Minibinder design against fluoroacetyl-CoA thioesterase

A phenylalanine on a helix near the C-terminus of fluoroacetyl-CoA thioesterase from Eubacteriales offers a binder its aromatic ring, next to the open edge of a strand. The binder here is a 64-residue minibinder. All structures and binding changes below are computed predictions, not measurements.

Target sequence: MDFGIKEGIKNTMEFTVTHADTADAAGNKGINVLASPVMICWIEQTCLKAVLPLLPEGYDTVGTSFNFLHLAATPVGQKVRVEAELTEVVKGKMLTFEVKVYDEKGKICKGTHGRAVVNREQFFGNL

Starting binder: DQRVALPFRFKGKILVFAFGTKDKKGNIDFGFSVLNGKPTPEDKEEIRKVAKKLIENLFKVIND

A model of the two together, with the target as the first chain:
């Protein structure tokens, strides 16, 4: 199925770090900065929302790869901007995004993120 | 070798990172890491089953 997904699609999302987003909240007491797993989820949301409006009902994307460095600590209360650009589409369904993440002081993450277009029932129905 | 990974939430709270490797002979090795939360041993067994199915399904998608 051709979904009309083309290289060059971009999306940007902004998040504010709350205590729930911190390593402290995740059990690493006293470390009151954005946890890497939370940033990964924000990257996923930004990439997903870049393409989801193009998908027919019943279709979604799932992550396939994560290749980035978390370069800086971001305290509670700061804004974080996630910028994603779709740079490669293979077989109309295998997507590669370039990702850059910034806090108020500068770049905190750079890398790539892979996603695959899936039929939701087919992919998740055997769980 | 092919390598894949994806996160999922178990019971809405436990963040899990599933990963897998498929070698050139078709053998799949898979695992998971709990990124947030403290699963019970019973939860870990269920997480393993879900992770295995997700990784197998992901390899089908990328190789189809």
């Amino acid at each position: 199925m051709d979904f009309g997904i083309k290289e060059g699609i971009k999306n940007t999302m902004e998040f504010t770090v709350t205590h729930a987003d911190t390593a402290d909240a995740a059990g690493n007491k006293g470390i009151n900065v954005l946890a890497s797993p939370v940033m990964i989820c924000w990257i996923e949301q930004t990439c997903l929302k870049a393409v989801l409006p193009l998908l027919p009902e019943g279709y979604d994307t799932v992550g396939t790869s994560f290749n980035f460095l978390h370069l800086a600590a971001t305290p509670v209360g700061q804004k974080v901007r996630v910028e994603a650009e779709l740079t490669e589409v293979v077989k109309g369904k295998m997507l590669t995004f370039e990702v850059k993440v910034y806090d108020e002081k500068g770049k905190i993450c750079k890398g790539t993120h892979g996603r695959a277009v899936v039929n939701r029932e087919q992919f998740f129905g055997n769980l | 070798d092919q390598r894949v990974a994806l996160p999922f939430r178990f019971k809405g709270k436990i963040l899990v990172f599933a990963f897998g490797t498929k070698d050139k002979k078709g053998n799949i090795d898979f695992g998971f890491s709990v990124l947030n939360g403290k699963p019970t041993p019973e939860d870990k067994e269920e997480i393993r089953k879900v992770a295995k199915k997700l990784i197998e399904n992901l390899f089908k998608v990328i190789n189809d």

That phenylalanine is target F123, initially surrounded by binder L6 from the first strand and L54, N57, L58 and V61 from the helix. Binder A5 pairs its backbone with target T64. Each variant is built on the working design, the best so far, and compared with it.

The predicted interaction between the target and the F17L/D64W variant suffers. Binder F17, on the second strand, normally rests against target F66, while the terminal D64 only grazes target K91 and K93. The variant cannot be placed reliably, so its contacts cannot show which mutation is responsible.

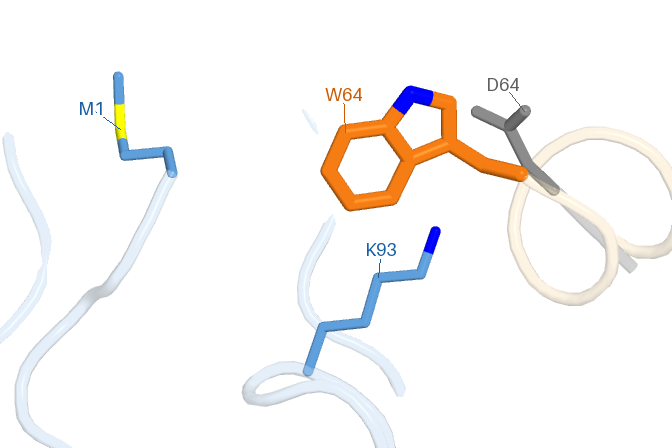
D64W with target M1 and K93, showing the old side chain in gray, the new one in orange and target residues in blue. Dashes in these pictures mark polar contacts in a single prediction; the discussion ignores those that don't recur across predictions.

Against the working design, the L6M/P7L variant wins on predicted affinity by a wide margin. On the first strand, M6 keeps the contact with target F123 and adds V62 and F124. Binder L7 adds target I40 to the E44 and F66 that proline reaches, and binder A5 now meets F66 too. Longer nonpolar side chains probably fill the site better, though their separate shares are unknown. Both mutations are kept.

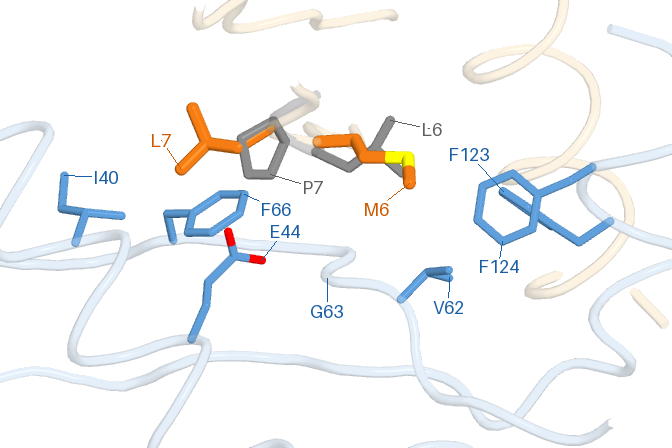
L6M and P7L among target I40, E44, V62, F66, F123 and F124.

L54K with L58F is flagged for a large predicted affinity loss, and no dependable binding pose emerges. Both helix leucines normally lie against target F123, with L54 also covering target F124 and L127. Burying a charge there, crowding in a ring, or both could explain the loss.

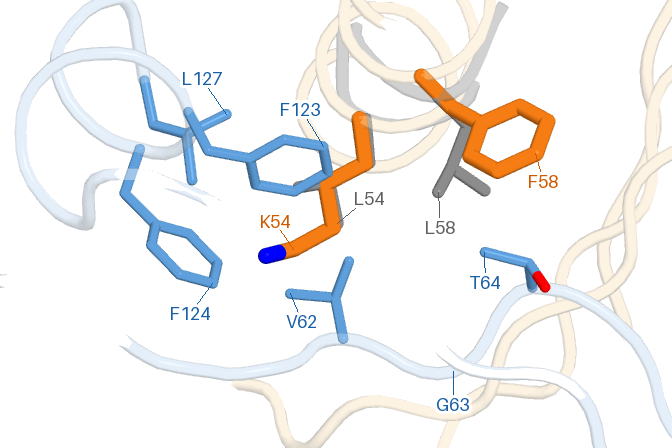
L54K and L58F laid onto the earlier pose, near target T64, F123, F124 and L127.

Modelled with the target, the A5L/S33R variant is seemingly a stronger binder, and it becomes the working design. Binder L5 retains its contacts with target T64 and F66 and adds a backbone hydrogen bond to S65, although binder M6 loses target F124. On the third strand, neither S33 nor R33 holds a steady contact. Longer strand pairing may help, but neither mutation is tested alone.

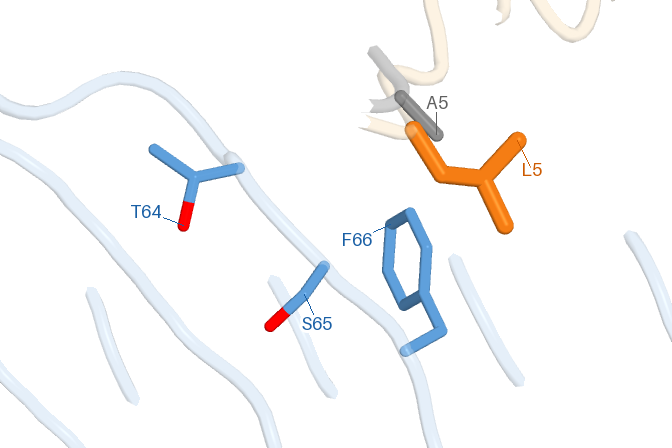
A5L beside target T64, S65 and F66.

With L5A, N27E and N36V, the binder's predicted affinity holds about steady. Restoring alanine gives up the bond to target S65, while binder M6 regains target F124, perhaps an even trade. On the third strand, position 27 still has no stable partner and position 36 still only brushes target A26. The working design stays.

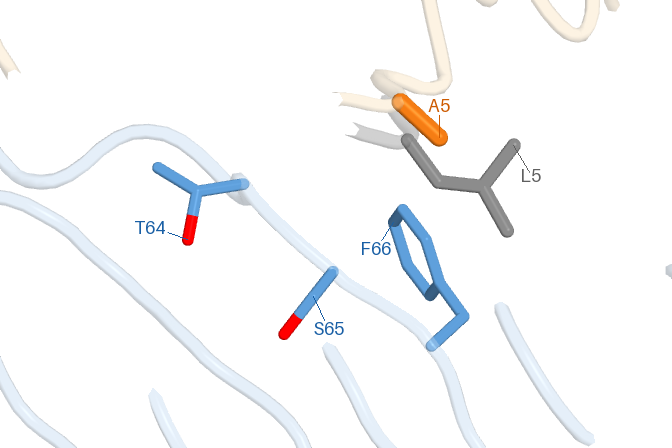
L5A alongside target T64, S65 and F66.

The predicted interaction between the target and the L5A/N36V/V50I variant benefits. The same exchange of target S65 for F124 occurs, but binder V36 now settles against target A26. On the helix, I50 skims target L127 just as valine does. The advantage over the previous variant could come from adding V50I or omitting N27E, and the contacts do not settle which. All three mutations are carried forward.

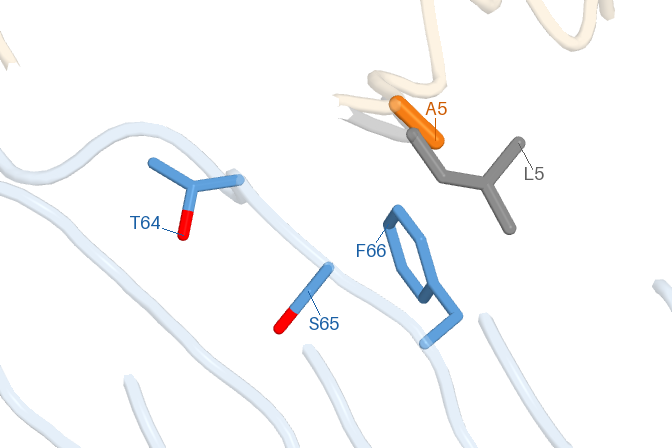
L5A against target T64, S65 and F66.

Against the working design, V4F/L15R loses heavily on predicted affinity. On the first strand, F4 makes fuller contact with target T64 than valine does. On the second, L15 covers target P37 and C41, whereas R15 scarcely reaches C41. A charged side chain probably suits this nonpolar patch poorly, and binder M6 also loses target F124.

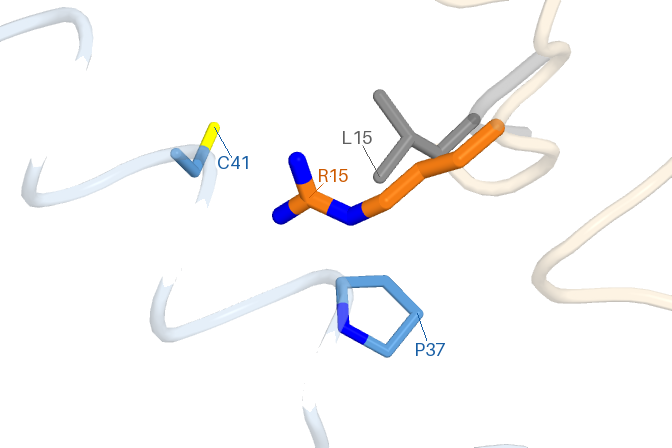
L15R near target P37 and C41.

M6L with V61E is flagged for a large drop in predicted affinity. Binder L6 gives up methionine's hold on target V62, F123 and F124. Binder E61 keeps target V118 and gains a salt bridge and a backbone hydrogen bond with K93, but leaves F123. The new polar contacts apparently cannot repay the lost nonpolar ones.

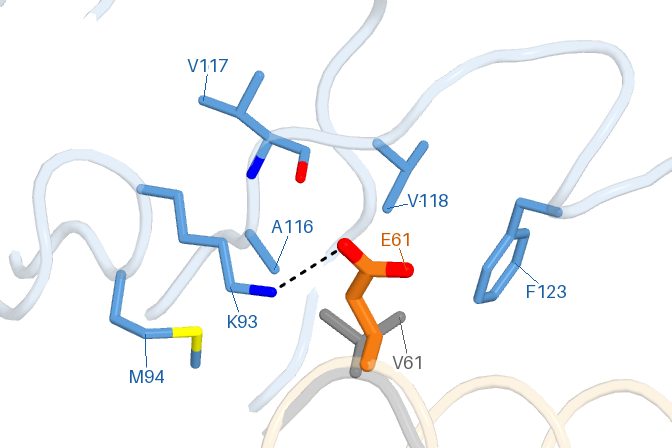
V61E among target K93, M94, V118 and F123.

The modelled L35M/K44L variant is seemingly no different as a binder and is not adopted. On the third strand, M35 covers target P37 as leucine does, suggesting that either nonpolar side chain serves. Binder position 44, on the helix, has no lasting target contact before or after.

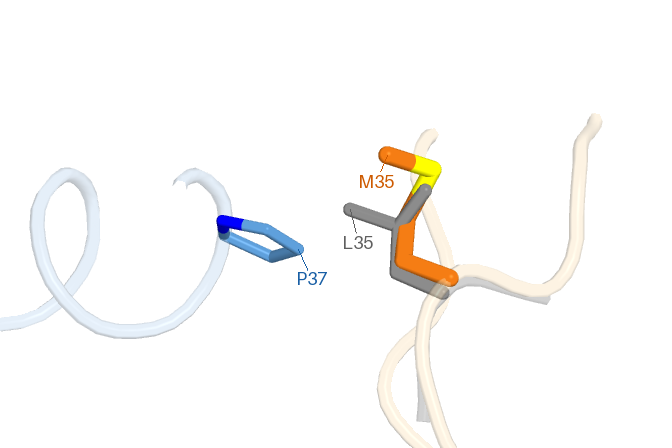
L35M beside target P37.

When the binder takes A5M, L54W and D64W, its predicted affinity falls sharply. The mutations alter the strand paired with target T64, the helix face against target F123, F124 and L127, and the loosely engaged terminus. Added bulk may be the trouble, but without a trustworthy pose the cause stays open.

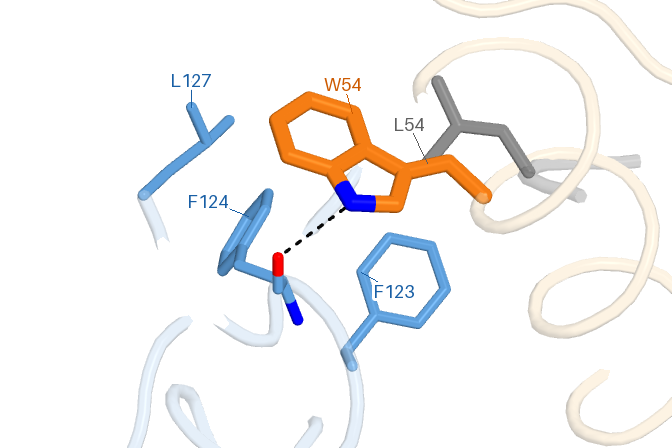
L54W with target F123, F124 and L127.

The predicted interaction between the target and the M6L/D43E variant suffers. Binder L6 again lacks methionine's close fit with target V62, F123 and F124, only grazing G63, F66 and F123. Helix position 43 has no steady contact either way, so the likelier cause is that branched leucine cannot match methionine's flexible reach.

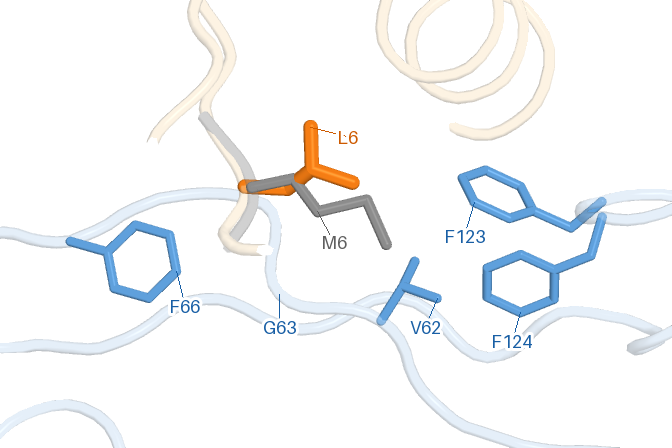
M6L among target V62, G63, F66, F123 and F124.

Against the working design, L35H/I50L/L54I loses by a wide margin on predicted affinity. Binder H35 still meets target P37, and L50 sits more firmly on target L127. However, binder I54 loses target F123 and F124, and binder L7 loses target E44 and F66. Isoleucine branches nearer the backbone than leucine, so shape may matter at position 54 as well as hydrophobicity.

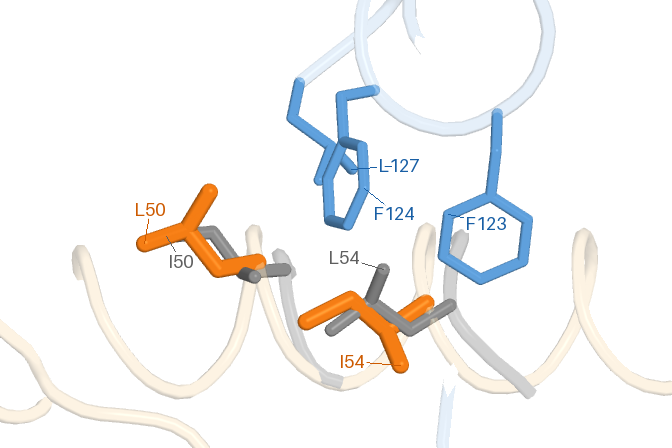
L54I and I50L beside target F123, F124 and L127.

I50F with V61P is flagged for a steep predicted affinity loss, with no reliable placement on the target. Binder I50 normally lies at the fringe near target L127, while V61 touches target V118 and F123. Proline lacks a backbone amide hydrogen and may distort the helix end, though the larger F50 could also contribute.

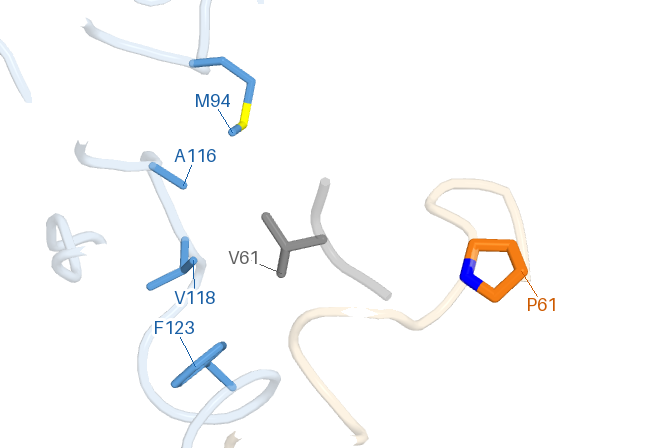
V61P laid onto the earlier pose, near target M94, A116, V118 and F123.

Modelled in the complex, L54W/D64Q is seemingly a much weaker binder. W54 retains leucine's target partners, and Q64 turns glancing contacts with target K91 and K93 into hydrogen bonds. Yet binder K53 and N57 lose their hydrogen bonds to target N126, and binder L7 loses target I40. The bulky tryptophan may be shifting the binder out of position.

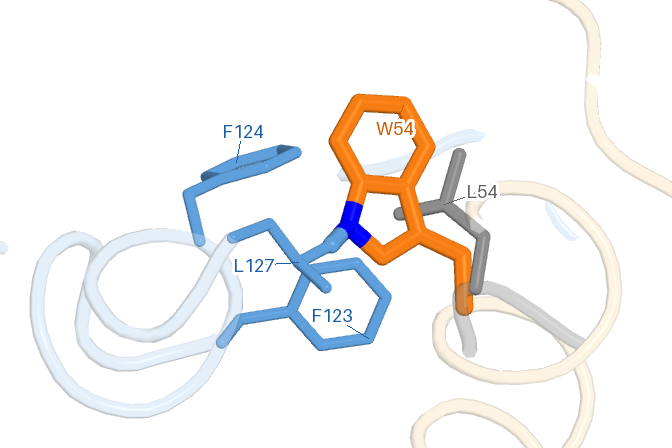
L54W against target F123, F124 and L127.

With L54A and I62L, the binder's predicted affinity falls a long way, and its pose becomes uncertain. Alanine probably leaves a gap where leucine meets target F123, F124 and L127. Binder I62 normally rests on target M94, so its replacement may share the blame.

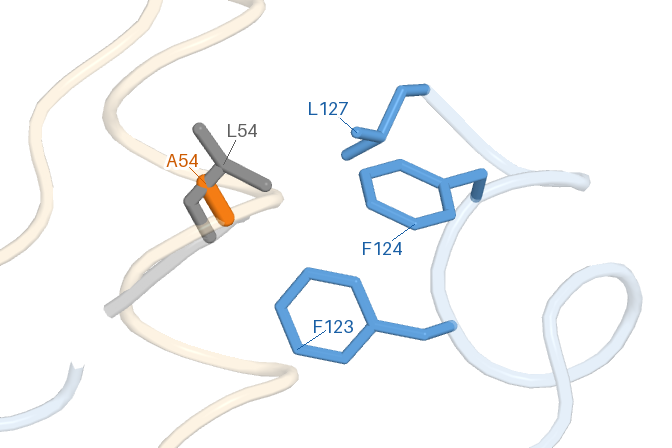
L54A near target F123, F124 and L127.

The predicted interaction between the target and the A5F/L58F variant suffers badly. Binder A5 normally sits by target T64 and F66, and L58 by target F123. As with the earlier variant carrying L58F, no convincing pose results. Crowding by the rings is plausible, but there are no contacts to confirm it.

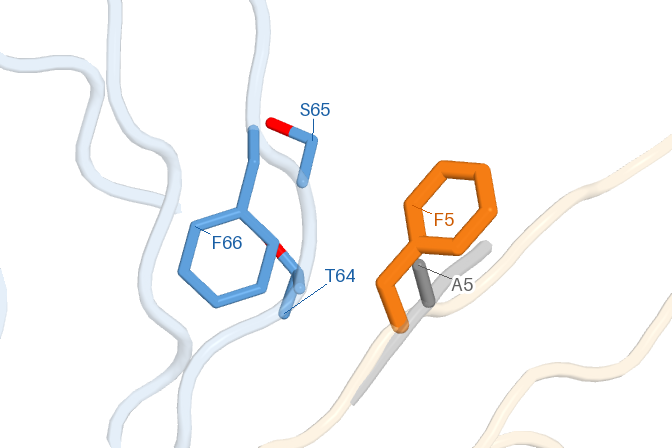
A5F with target T64, S65 and F66.

Against the working design, V4A/L58I roughly ties on predicted affinity and is not kept. Binder position 4 remains marginal to target T64, while I58 keeps target F123 and adds T64. Position 58 appears to tolerate another aliphatic side chain of the same size.

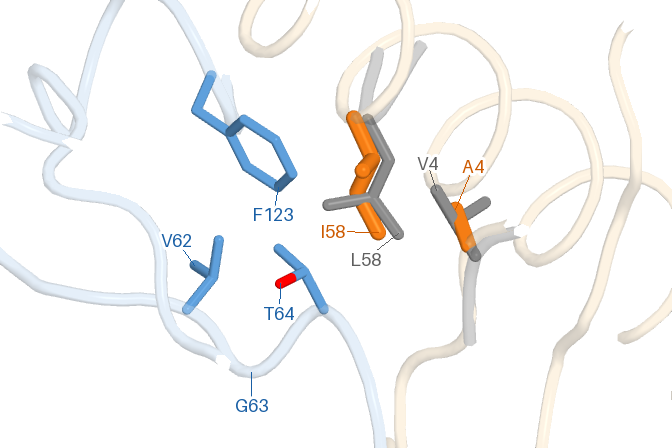
L58I and V4A near target V62, G63, T64 and F123.

The best design overall carries L6M, P7L, S33R, N36V and V50I. Its interface is modelled with confidence, and it is predicted to bind far better than the start.

Final binder: DQRVAMLFRFKGKILVFAFGTKDKKGNIDFGFRVLVGKPTPEDKEEIRKIAKKLIENLFKVIND

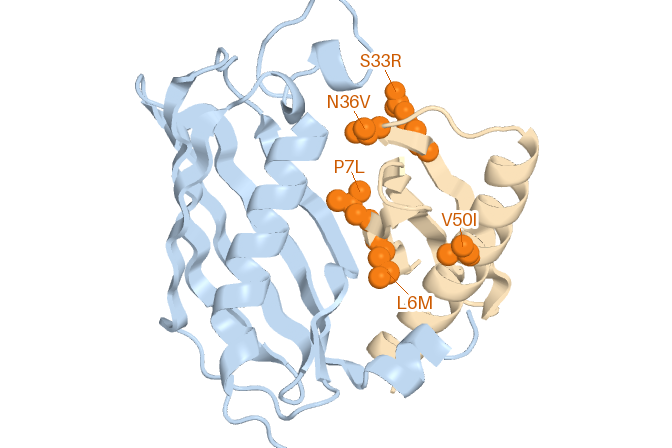
The final complex, with the target in pale blue, the binder in pale orange and side chains that differ from the start as orange spheres.

The predictions favor a binder that pairs a strand with target T64 and encloses target F123 in well-fitted nonpolar side chains. On that strand, alanine or leucine serves at position 5, methionine at 6 reaches target V62, F123 and F124, and leucine at 7 meets target I40, E44 and F66. On the binder helix, they favor leucine at 54, leucine or isoleucine at 58, and aliphatic V61 and I62, with K53 and N57 hydrogen bonding to target N126. Binder L15, F17, V36 and a leucine or methionine at 35 extend the nonpolar cover over target A26, P37, C41 and F66.

Since mutations come in groups, the warnings are inferences. The predictions argue against charge at binder positions 15, 54 and 61, aromatic bulk at 5, 54 and 58, a smaller or differently branched residue at 54, leucine at 6 and proline at 61. They also disfavor gaining polar bonds at the rim at the expense of the fit around target F123.